The target was the sulfur relay protein DsrH from Thalassotalea.

Target sequence: MSTLHLIRGSALNNNFDHYQSLVSVDDDVILMDDGCYNVNILWLATLSTNRIFVVTEHMQARGLTVPEGVMEITAKQLPKQLFKHTNNITWT

Starting minibinder: MRRFIFIADSPEQLEKLAEEFLEMLRELAKDDPKFREEIKRRARRAVMTIERKGGKYILTIDIPDD

Folding the sequences together gives this model.
């Protein structure tokens, strides 16, 4: 069983302390909207999974650079991700 | 069974997340008649719950398998 995590908010503005324990090694993490700001935060390196994605258009809108080890998807591809896992959690 | 969980700071934010979710389903259904019929059939049996935990509002949508 695997989960898709949609992160729409920044860890700087939210208490994500319990979030790390909910992410398993088989999970996907998509950073979108203001969640894209998490690419610059050490918090990202504490996650159990290395399957971390950002939404290209949302990164570009914020002037952010995609770091090494982080993958990209387009906004058009985002709906297609919703049914690839049995569970989805959207964090704001 | 597929489960979609939305965690937000207010009921208004949950409503916006649910609307965006429905729009994404419409996008998937737009050019995929097979998906459109599948989701129509399954969504009739969907279960939605809302709860409040620790200052957050949590919406859970369970869409059962056929």
């Amino acid at each position: 069983m695997s989960t898709l995590h949609l992160i729409r908010g920044s860890a700087l503005n939210n208490n994500f302390d319990h979030y790390q324990s909910l992410v398993s090694v088989d999970d996907d993490v998509i950073l979108m909207d203001d969640g894209c700001y998490n690419v610059n935060i050490l918090w990202l390196a504490t996650l159990s999974t290395n399957r971390i994605f950002v939404v290209t258009e949302h990164m570009q809108a914020r002037g952010l650079t995609v770091p090494e080890g982080v993958m990209e998807i387009t906004a058009k591809q985002l709906p297609k991700q919703l049914f690839k896992h049995t569970n989805n959690i959207t964090w704001t | 069974m597929r489960r979609f969980i939305f965690i937000a700071d207010s009921p208004e934010q949950l409503e916006k997340l649910a609307e965006e979710f429905l729009e994404m389903l419409r996008e998937l259904a737009k050019d995929d008649p097979k998906f459109r019929e599948e989701i129509k059939r399954r969504a009739r049996r969907a279960v939605m719950t809302i709860e409040r935990k620790g200052g957050k509002y949590i919406l859970t949508i369970d869409i059962p398998d056929d």

All structures and effects on binding described here are computed predictions, presumably reasonable but never measured.

The first round made the swaps Asp9→Asn, Lys16→Arg and Glu20→Asp in the binder. Asp9, in a loop, had grazed the target's Asn14 and Thr92. On the first helix, Lys16 had no lasting contact, while Glu20 formed a salt bridge with target Arg8. One would have expected this variant to bind more tightly than the starting design. The contacts stayed much the same, so they did not explain the gain, though the shorter Asp20 may have held its salt bridge with less flexibility. The variant became the working design.

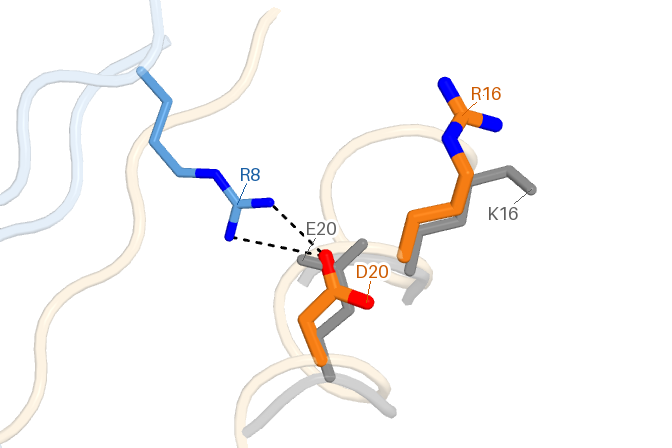
Glu20→Asp and Lys16→Arg are shown with target Arg8, with old side chains gray, new ones orange and target residues blue. Each close-up shows one of several predicted models, with close polar atoms joined by dashes; the text follows the consensus of the predictions, so the two can differ.

Round two tried Phe21→Met and Leu28→His on the first helix. Phe21 had rested on target Leu82, and Leu28 on Pro79, Lys80 and Phe83. All told, the variant was predicted to bind more strongly. Met21 reached both Leu82 and Phe83, while His28 kept Lys80 and Phe83. Elsewhere, binder Asn9 gained a hydrogen bond to target Asn14, and binder Arg2 shifted from target Phe83 to Thr86. Flexible methionine may have fitted this hydrophobic patch better, but neither swap was tested alone. Both were kept.

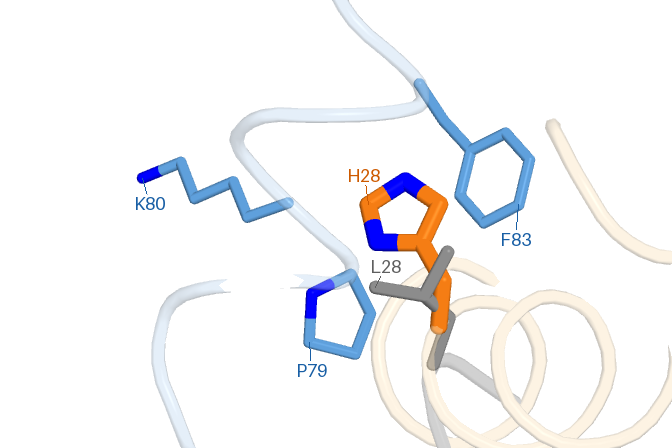
Leu28→His is shown beside target Pro79, Lys80 and Phe83.

Round three paired Phe6→Leu, on the first strand, with Leu17→Ile, on the first helix. Phe6 had touched target Thr90, and Leu17 had touched Arg8, Thr90 and Thr92. Following these swaps, the binder was expected to hold about as tightly as the working design. Leu6 only brushed Thr90 and Ile17 retained just Arg8, suggesting that the lost packing on the threonines had contributed little. Neither swap was adopted.

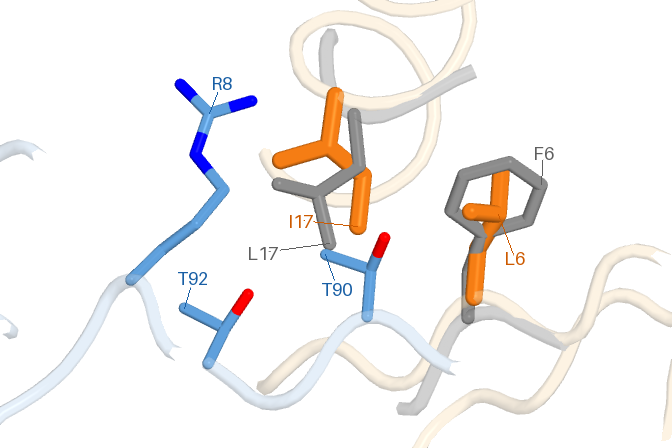
Leu17→Ile and Phe6→Leu are shown with target Arg8, Thr90 and Thr92.

Round four made Leu17→Asp alone, replacing the leucine that lay against target Arg8, Thr90 and Thr92. The modelled interface was plausibly more stable. Asp17 formed a salt bridge with Arg8 and a hydrogen bond with Thr92 while still touching Thr90. A carboxylate probably suited these polar neighbors better than a hydrocarbon, even though binder Ile7, Gln13 and Lys56 lost hydrogen bonds to Thr92. Asp17 joined the working design.

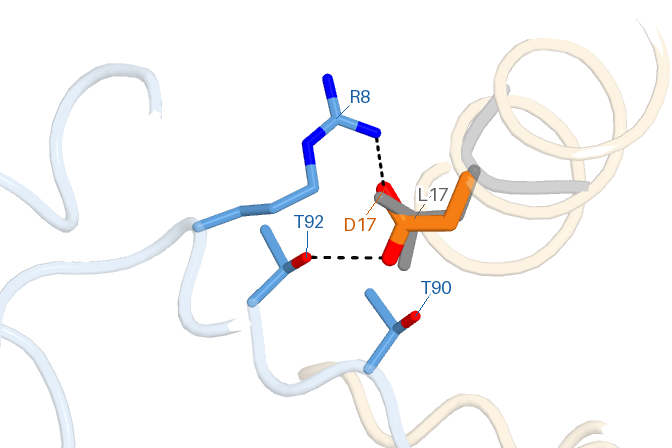
Leu17→Asp is shown among target Arg8, Thr90 and Thr92.

Round five tried Thr49→Ile on the second strand, where the threonine had no regular contact with the target. One would have expected this variant to bind far more weakly than the working design. Ile49 made no lasting contact either, yet binder Arg2 lost target His85 and Thr86, and binder Phe4 lost target Phe83. The effect was presumably indirect, perhaps through a shift in the binder's sheet. Thr49 stayed.

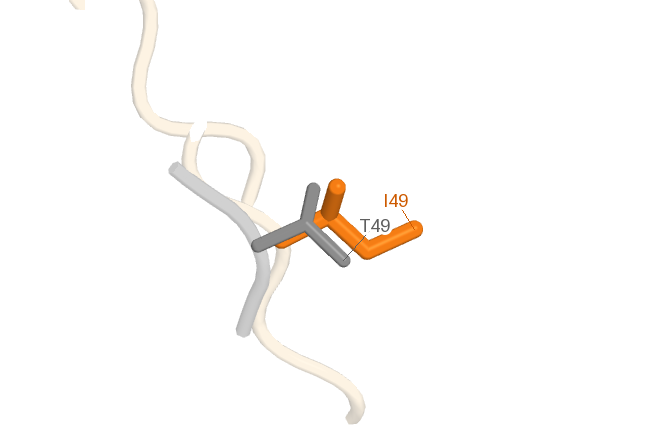
Thr49→Ile is shown with no target residue near enough to draw.

Round six combined Met1→Pro and His28→Tyr. Met1, at the binder's tip, had skimmed target Thr86, and His28 had leaned on Lys80 and Phe83. All told, predicted binding was weaker. Pro1 still skimmed Thr86, and Tyr28 added Pro79 to the histidine's partners, so the contacts offered no clear reason for the decline. Both swaps were dropped.

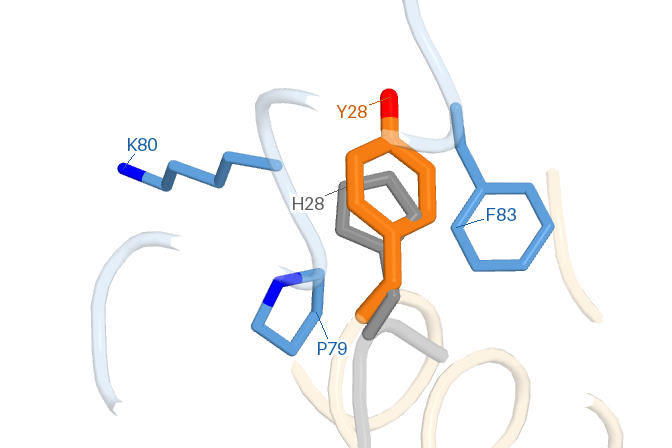
His28→Tyr is shown beside target Pro79, Lys80 and Phe83.

Round seven restored starting residues with Asp17→Leu and His28→Leu. Asp17 had engaged target Arg8, Thr90 and Thr92, while His28 had touched Lys80 and Phe83. Following these swaps, the binder was predicted to hold far less tightly. Both leucines recovered their original contacts, but the salt bridge and hydrogen bond at position 17 were gone. Round four made that loss the likely cause, although Leu28 may have contributed. The working design stood.

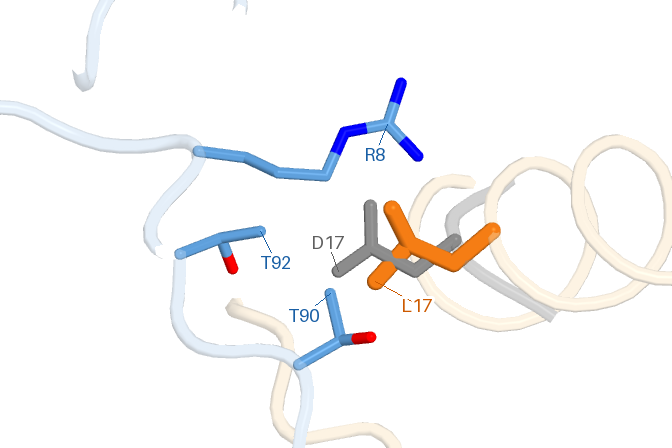
Asp17→Leu is shown among target Arg8, Thr90 and Thr92.

Round eight made Arg2→Tyr and Asp20→Gly. Arg2, on the first strand, had hydrogen-bonded to the backbone of target His85 and touched Thr86, and Asp20 had paired with target Arg8. The computed interface was plausibly less stable. Tyr2 kept only Thr86, and Gly20 had no lasting contact. Either loss could have mattered, as could glycine's tendency to loosen a helix. Neither swap was kept.

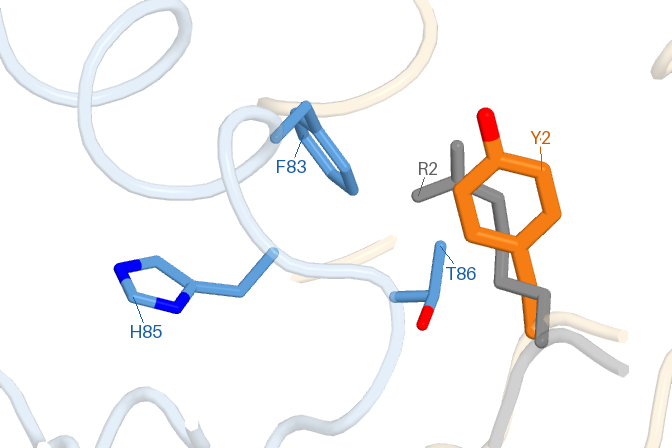
Arg2→Tyr is shown near target Phe83, His85 and Thr86.

Round nine tested Phe4→Gln on the first strand, where the ring had lain against target Phe83 and Asn88. One would have expected much weaker binding than with the working design. Gln4 only grazed Asn88, and binder Met21 also lost Phe83, despite new contacts elsewhere along the chain. A polar amide was probably a poor substitute for an aromatic ring in the hydrophobic cluster around Phe83. Phe4 stayed.

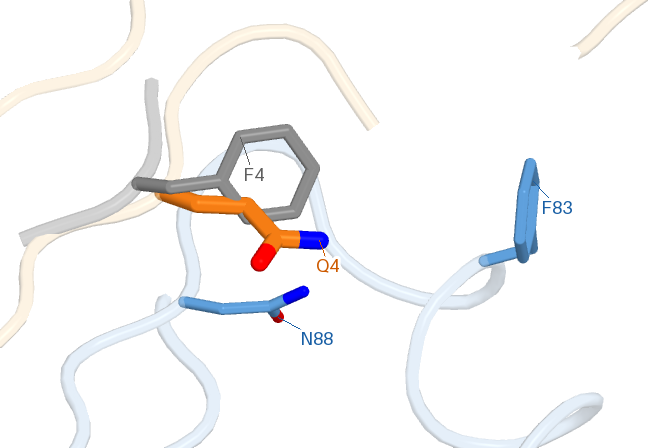
Phe4→Gln is shown with target Phe83 and Asn88.

Round ten made Met24→Phe and Leu25→Ile on the first helix. Met24 had touched target Leu78, Pro79 and Leu82, and Leu25 had touched Phe83. All told, the variant was modelled as binding more strongly. Phe24 gave up Pro79, kept Leu78 and Leu82, and reached target Met32 and Phe83, while Ile25 stayed on Phe83. Binder Ile7 also picked up target Tyr19. The ring likely filled this hydrophobic site more completely, though its share of the gain was not isolated. Both swaps entered the working design.

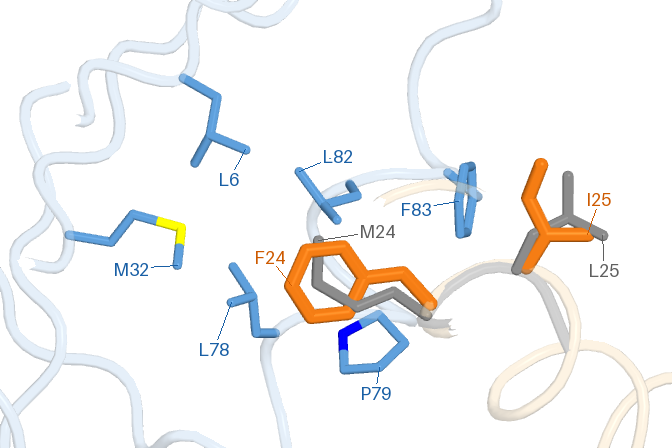
Met24→Phe and Leu25→Ile are shown with target Leu6, Met32, Leu78, Pro79, Leu82 and Phe83.

Round eleven combined Arg3→Phe, Phe6→Met and Phe35→Gln. Arg3 had paired backbone to backbone with target Thr86 and Asn88, Phe6 had touched Thr90, and Phe35, on the binder's second helix, had touched Phe83. Following these swaps, the binder was expected to hold far less tightly. Phe3 kept the pairing and added target Asn87, but Met6 scarcely reached Thr90, and both Gln35 and binder Phe4 lost Phe83. Since round three had tolerated less packing at position 6, disruption around Phe83 seemed the likelier cause. The swaps were discarded.

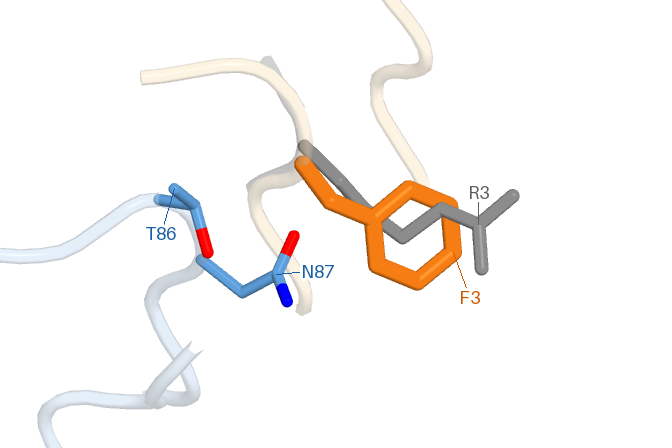
Arg3→Phe is shown beside target Thr86 and Asn87.

Round twelve tried Arg3→His, Phe24→Val and Lys56→Tyr. Arg3 had paired with the target backbone, and Phe24 had sat among target Met32, Leu78, Leu82 and Phe83. Lys56, on the third strand, had hydrogen-bonded to target Asn14 and touched Tyr19. The predicted interface was plausibly far less stable. His3 kept the pairing and added Asn87, Val24 reached only Pro79 and Leu82, and Tyr56 kept only Tyr19. An underfilled hydrophobic site and the missing hydrogen bond were both reasonable explanations. None of the swaps was kept.

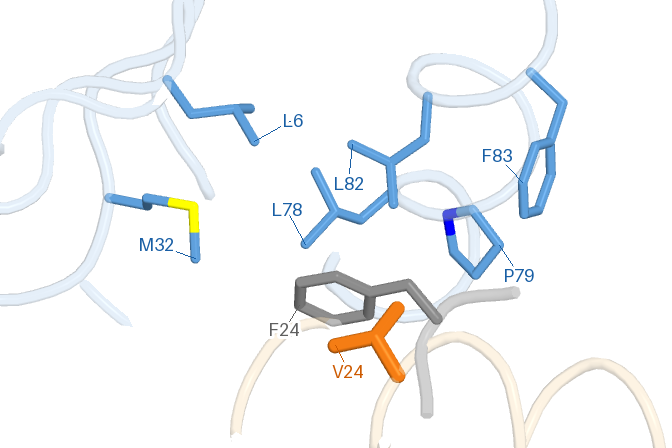
Phe24→Val is shown with target Leu6, Met32, Leu78, Pro79, Leu82 and Phe83.

Round thirteen made Arg2→Gln, at a residue that by then touched only target Thr86. One would have expected this variant to bind more weakly than the working design. Gln2 touched Thr86 too, leaving the result unexplained by contacts. Arginine's charge or reach may have helped, which would also fit the tyrosine variant in round eight. Arg2 stayed.

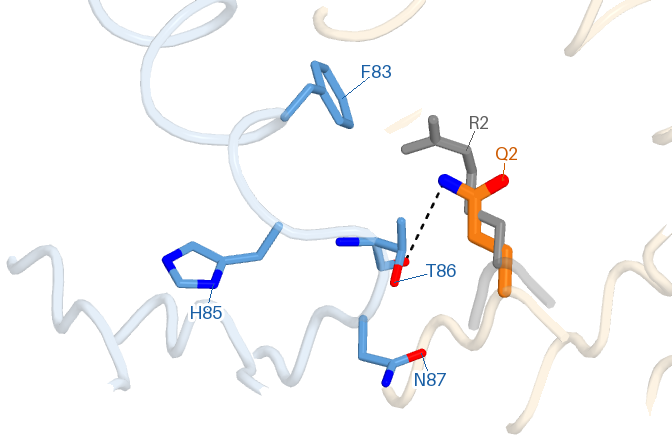
Arg2→Gln is shown near target Phe83, His85, Thr86 and Asn87.

Round fourteen tried Asn9→Gln in the loop, where the asparagine had hydrogen-bonded to target Asn14. All told, predicted binding was about the same. Gln9 also bonded to Asn14, suggesting that the loop could accommodate either length of amide. The working design retained Asn9.

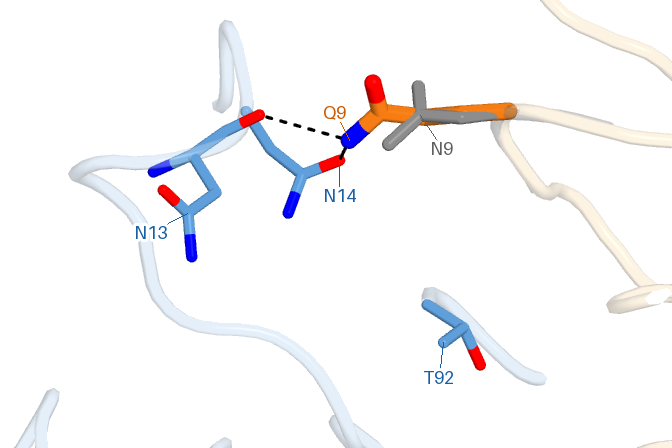
Asn9→Gln is shown near target Asn13, Asn14 and Thr92.

Round fifteen paired Ile25→Arg with Lys56→Met. Ile25 had rested on target Phe83, and Lys56 had engaged Asn14 and Tyr19. Following these swaps, the binder was predicted to hold much less tightly. Arg25 still touched Phe83, while Met56 lay against target Asn15 and Tyr19 without the bond to Asn14. Placing a charge in the hydrophobic cluster, removing a hydrogen-bond donor, or both could have been responsible. Both swaps were dropped.

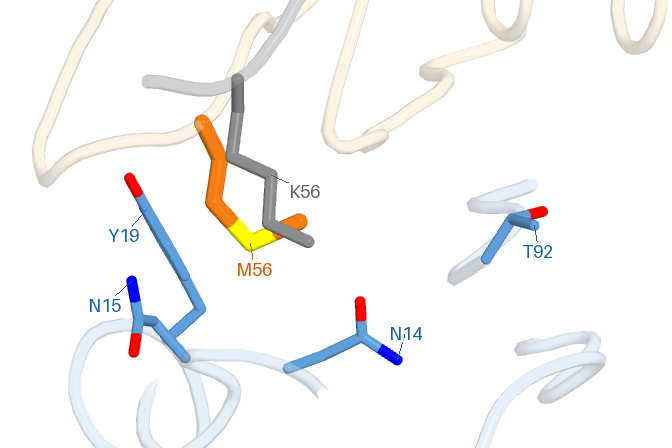
Lys56→Met is shown with target Asn14, Asn15, Tyr19 and Thr92.

Round sixteen made Ile5→Val on the first strand. Ile5 had paired with the backbone of target Asn88 and Thr90 and laid its side chain on Ile89. The modelled interface was plausibly as stable as before. Valine preserved these contacts, although binder Ile7 lost target Tyr19. Both side chains branch at the beta carbon and suit strands, which probably explained the tolerance. Ile5 stayed.

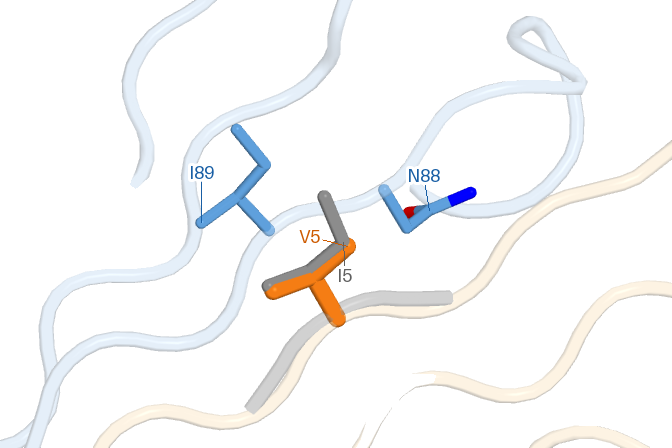
Ile5→Val is shown beside target Asn88 and Ile89.

Round seventeen combined Ile5→Phe and Ile25→Arg. Ile5 had lain along target Asn88, Ile89 and Thr90, and Ile25 against Phe83. One would have expected far weaker binding than with the working design. The binder could not be placed reliably on the target, so no new contacts could be read. The ring may have crowded the strand pairing, but Arg25, shared with round fifteen, was also suspect. Neither swap was adopted.

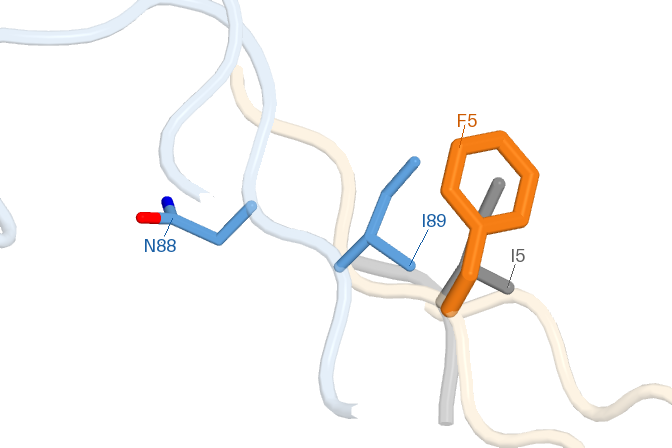
Ile5→Phe is shown with target Asn88 and Ile89.

The best design overall was the one from round ten, carrying Asp9→Asn, Lys16→Arg, Leu17→Asp, Glu20→Asp, Phe21→Met, Met24→Phe, Leu25→Ile and Leu28→His. It was predicted to bind far better than the starting design, with a confidently modelled interface.

Final sequence: MRRFIFIANSPEQLERDAEDMLEFIREHAKDDPKFREEIKRRARRAVMTIERKGGKYILTIDIPDD

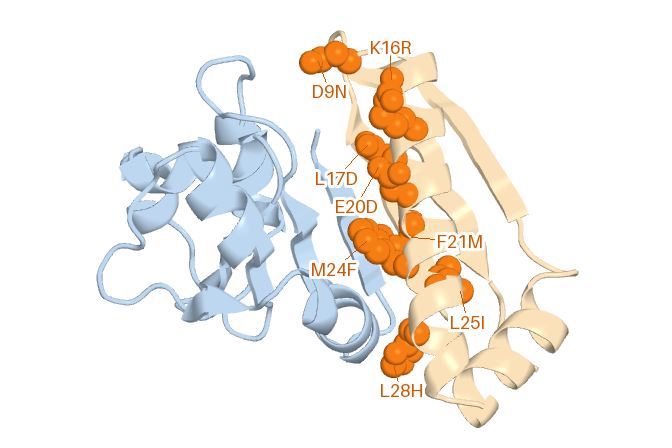
The final complex is shown with the target pale blue, the binder pale orange and side chains that differ from the start as orange spheres.

Against this target, the predictions favored a binder strand paired through the backbone of positions 3, 5 and 7 with the target's Thr86 to Thr92 stretch, with isoleucine or valine at position 5. They also favored a hydrophobic cluster around target Phe83, built from binder Phe4, Met21, Phe24, Ile25 and Phe35, with His28 alongside and the large ring at 24 reaching target Met32, Leu78 and Leu82. Target Arg8 was best met by aspartates at binder positions 17 and 20, and target Asn14 by an amide at binder position 9 and lysine at 56. Single swaps gave the clearest support to Phe4, Asp17, Arg2 and Thr49, whereas most other preferences rested on combined swaps.

The predictions argued against glutamine at binder position 4 and, less certainly, glutamine at 35, arginine at 25, a small residue at 24, glycine at 20 and a bulky ring at 5. They also disfavored isoleucine at 49, a reminder that a position away from the interface was not necessarily free to change.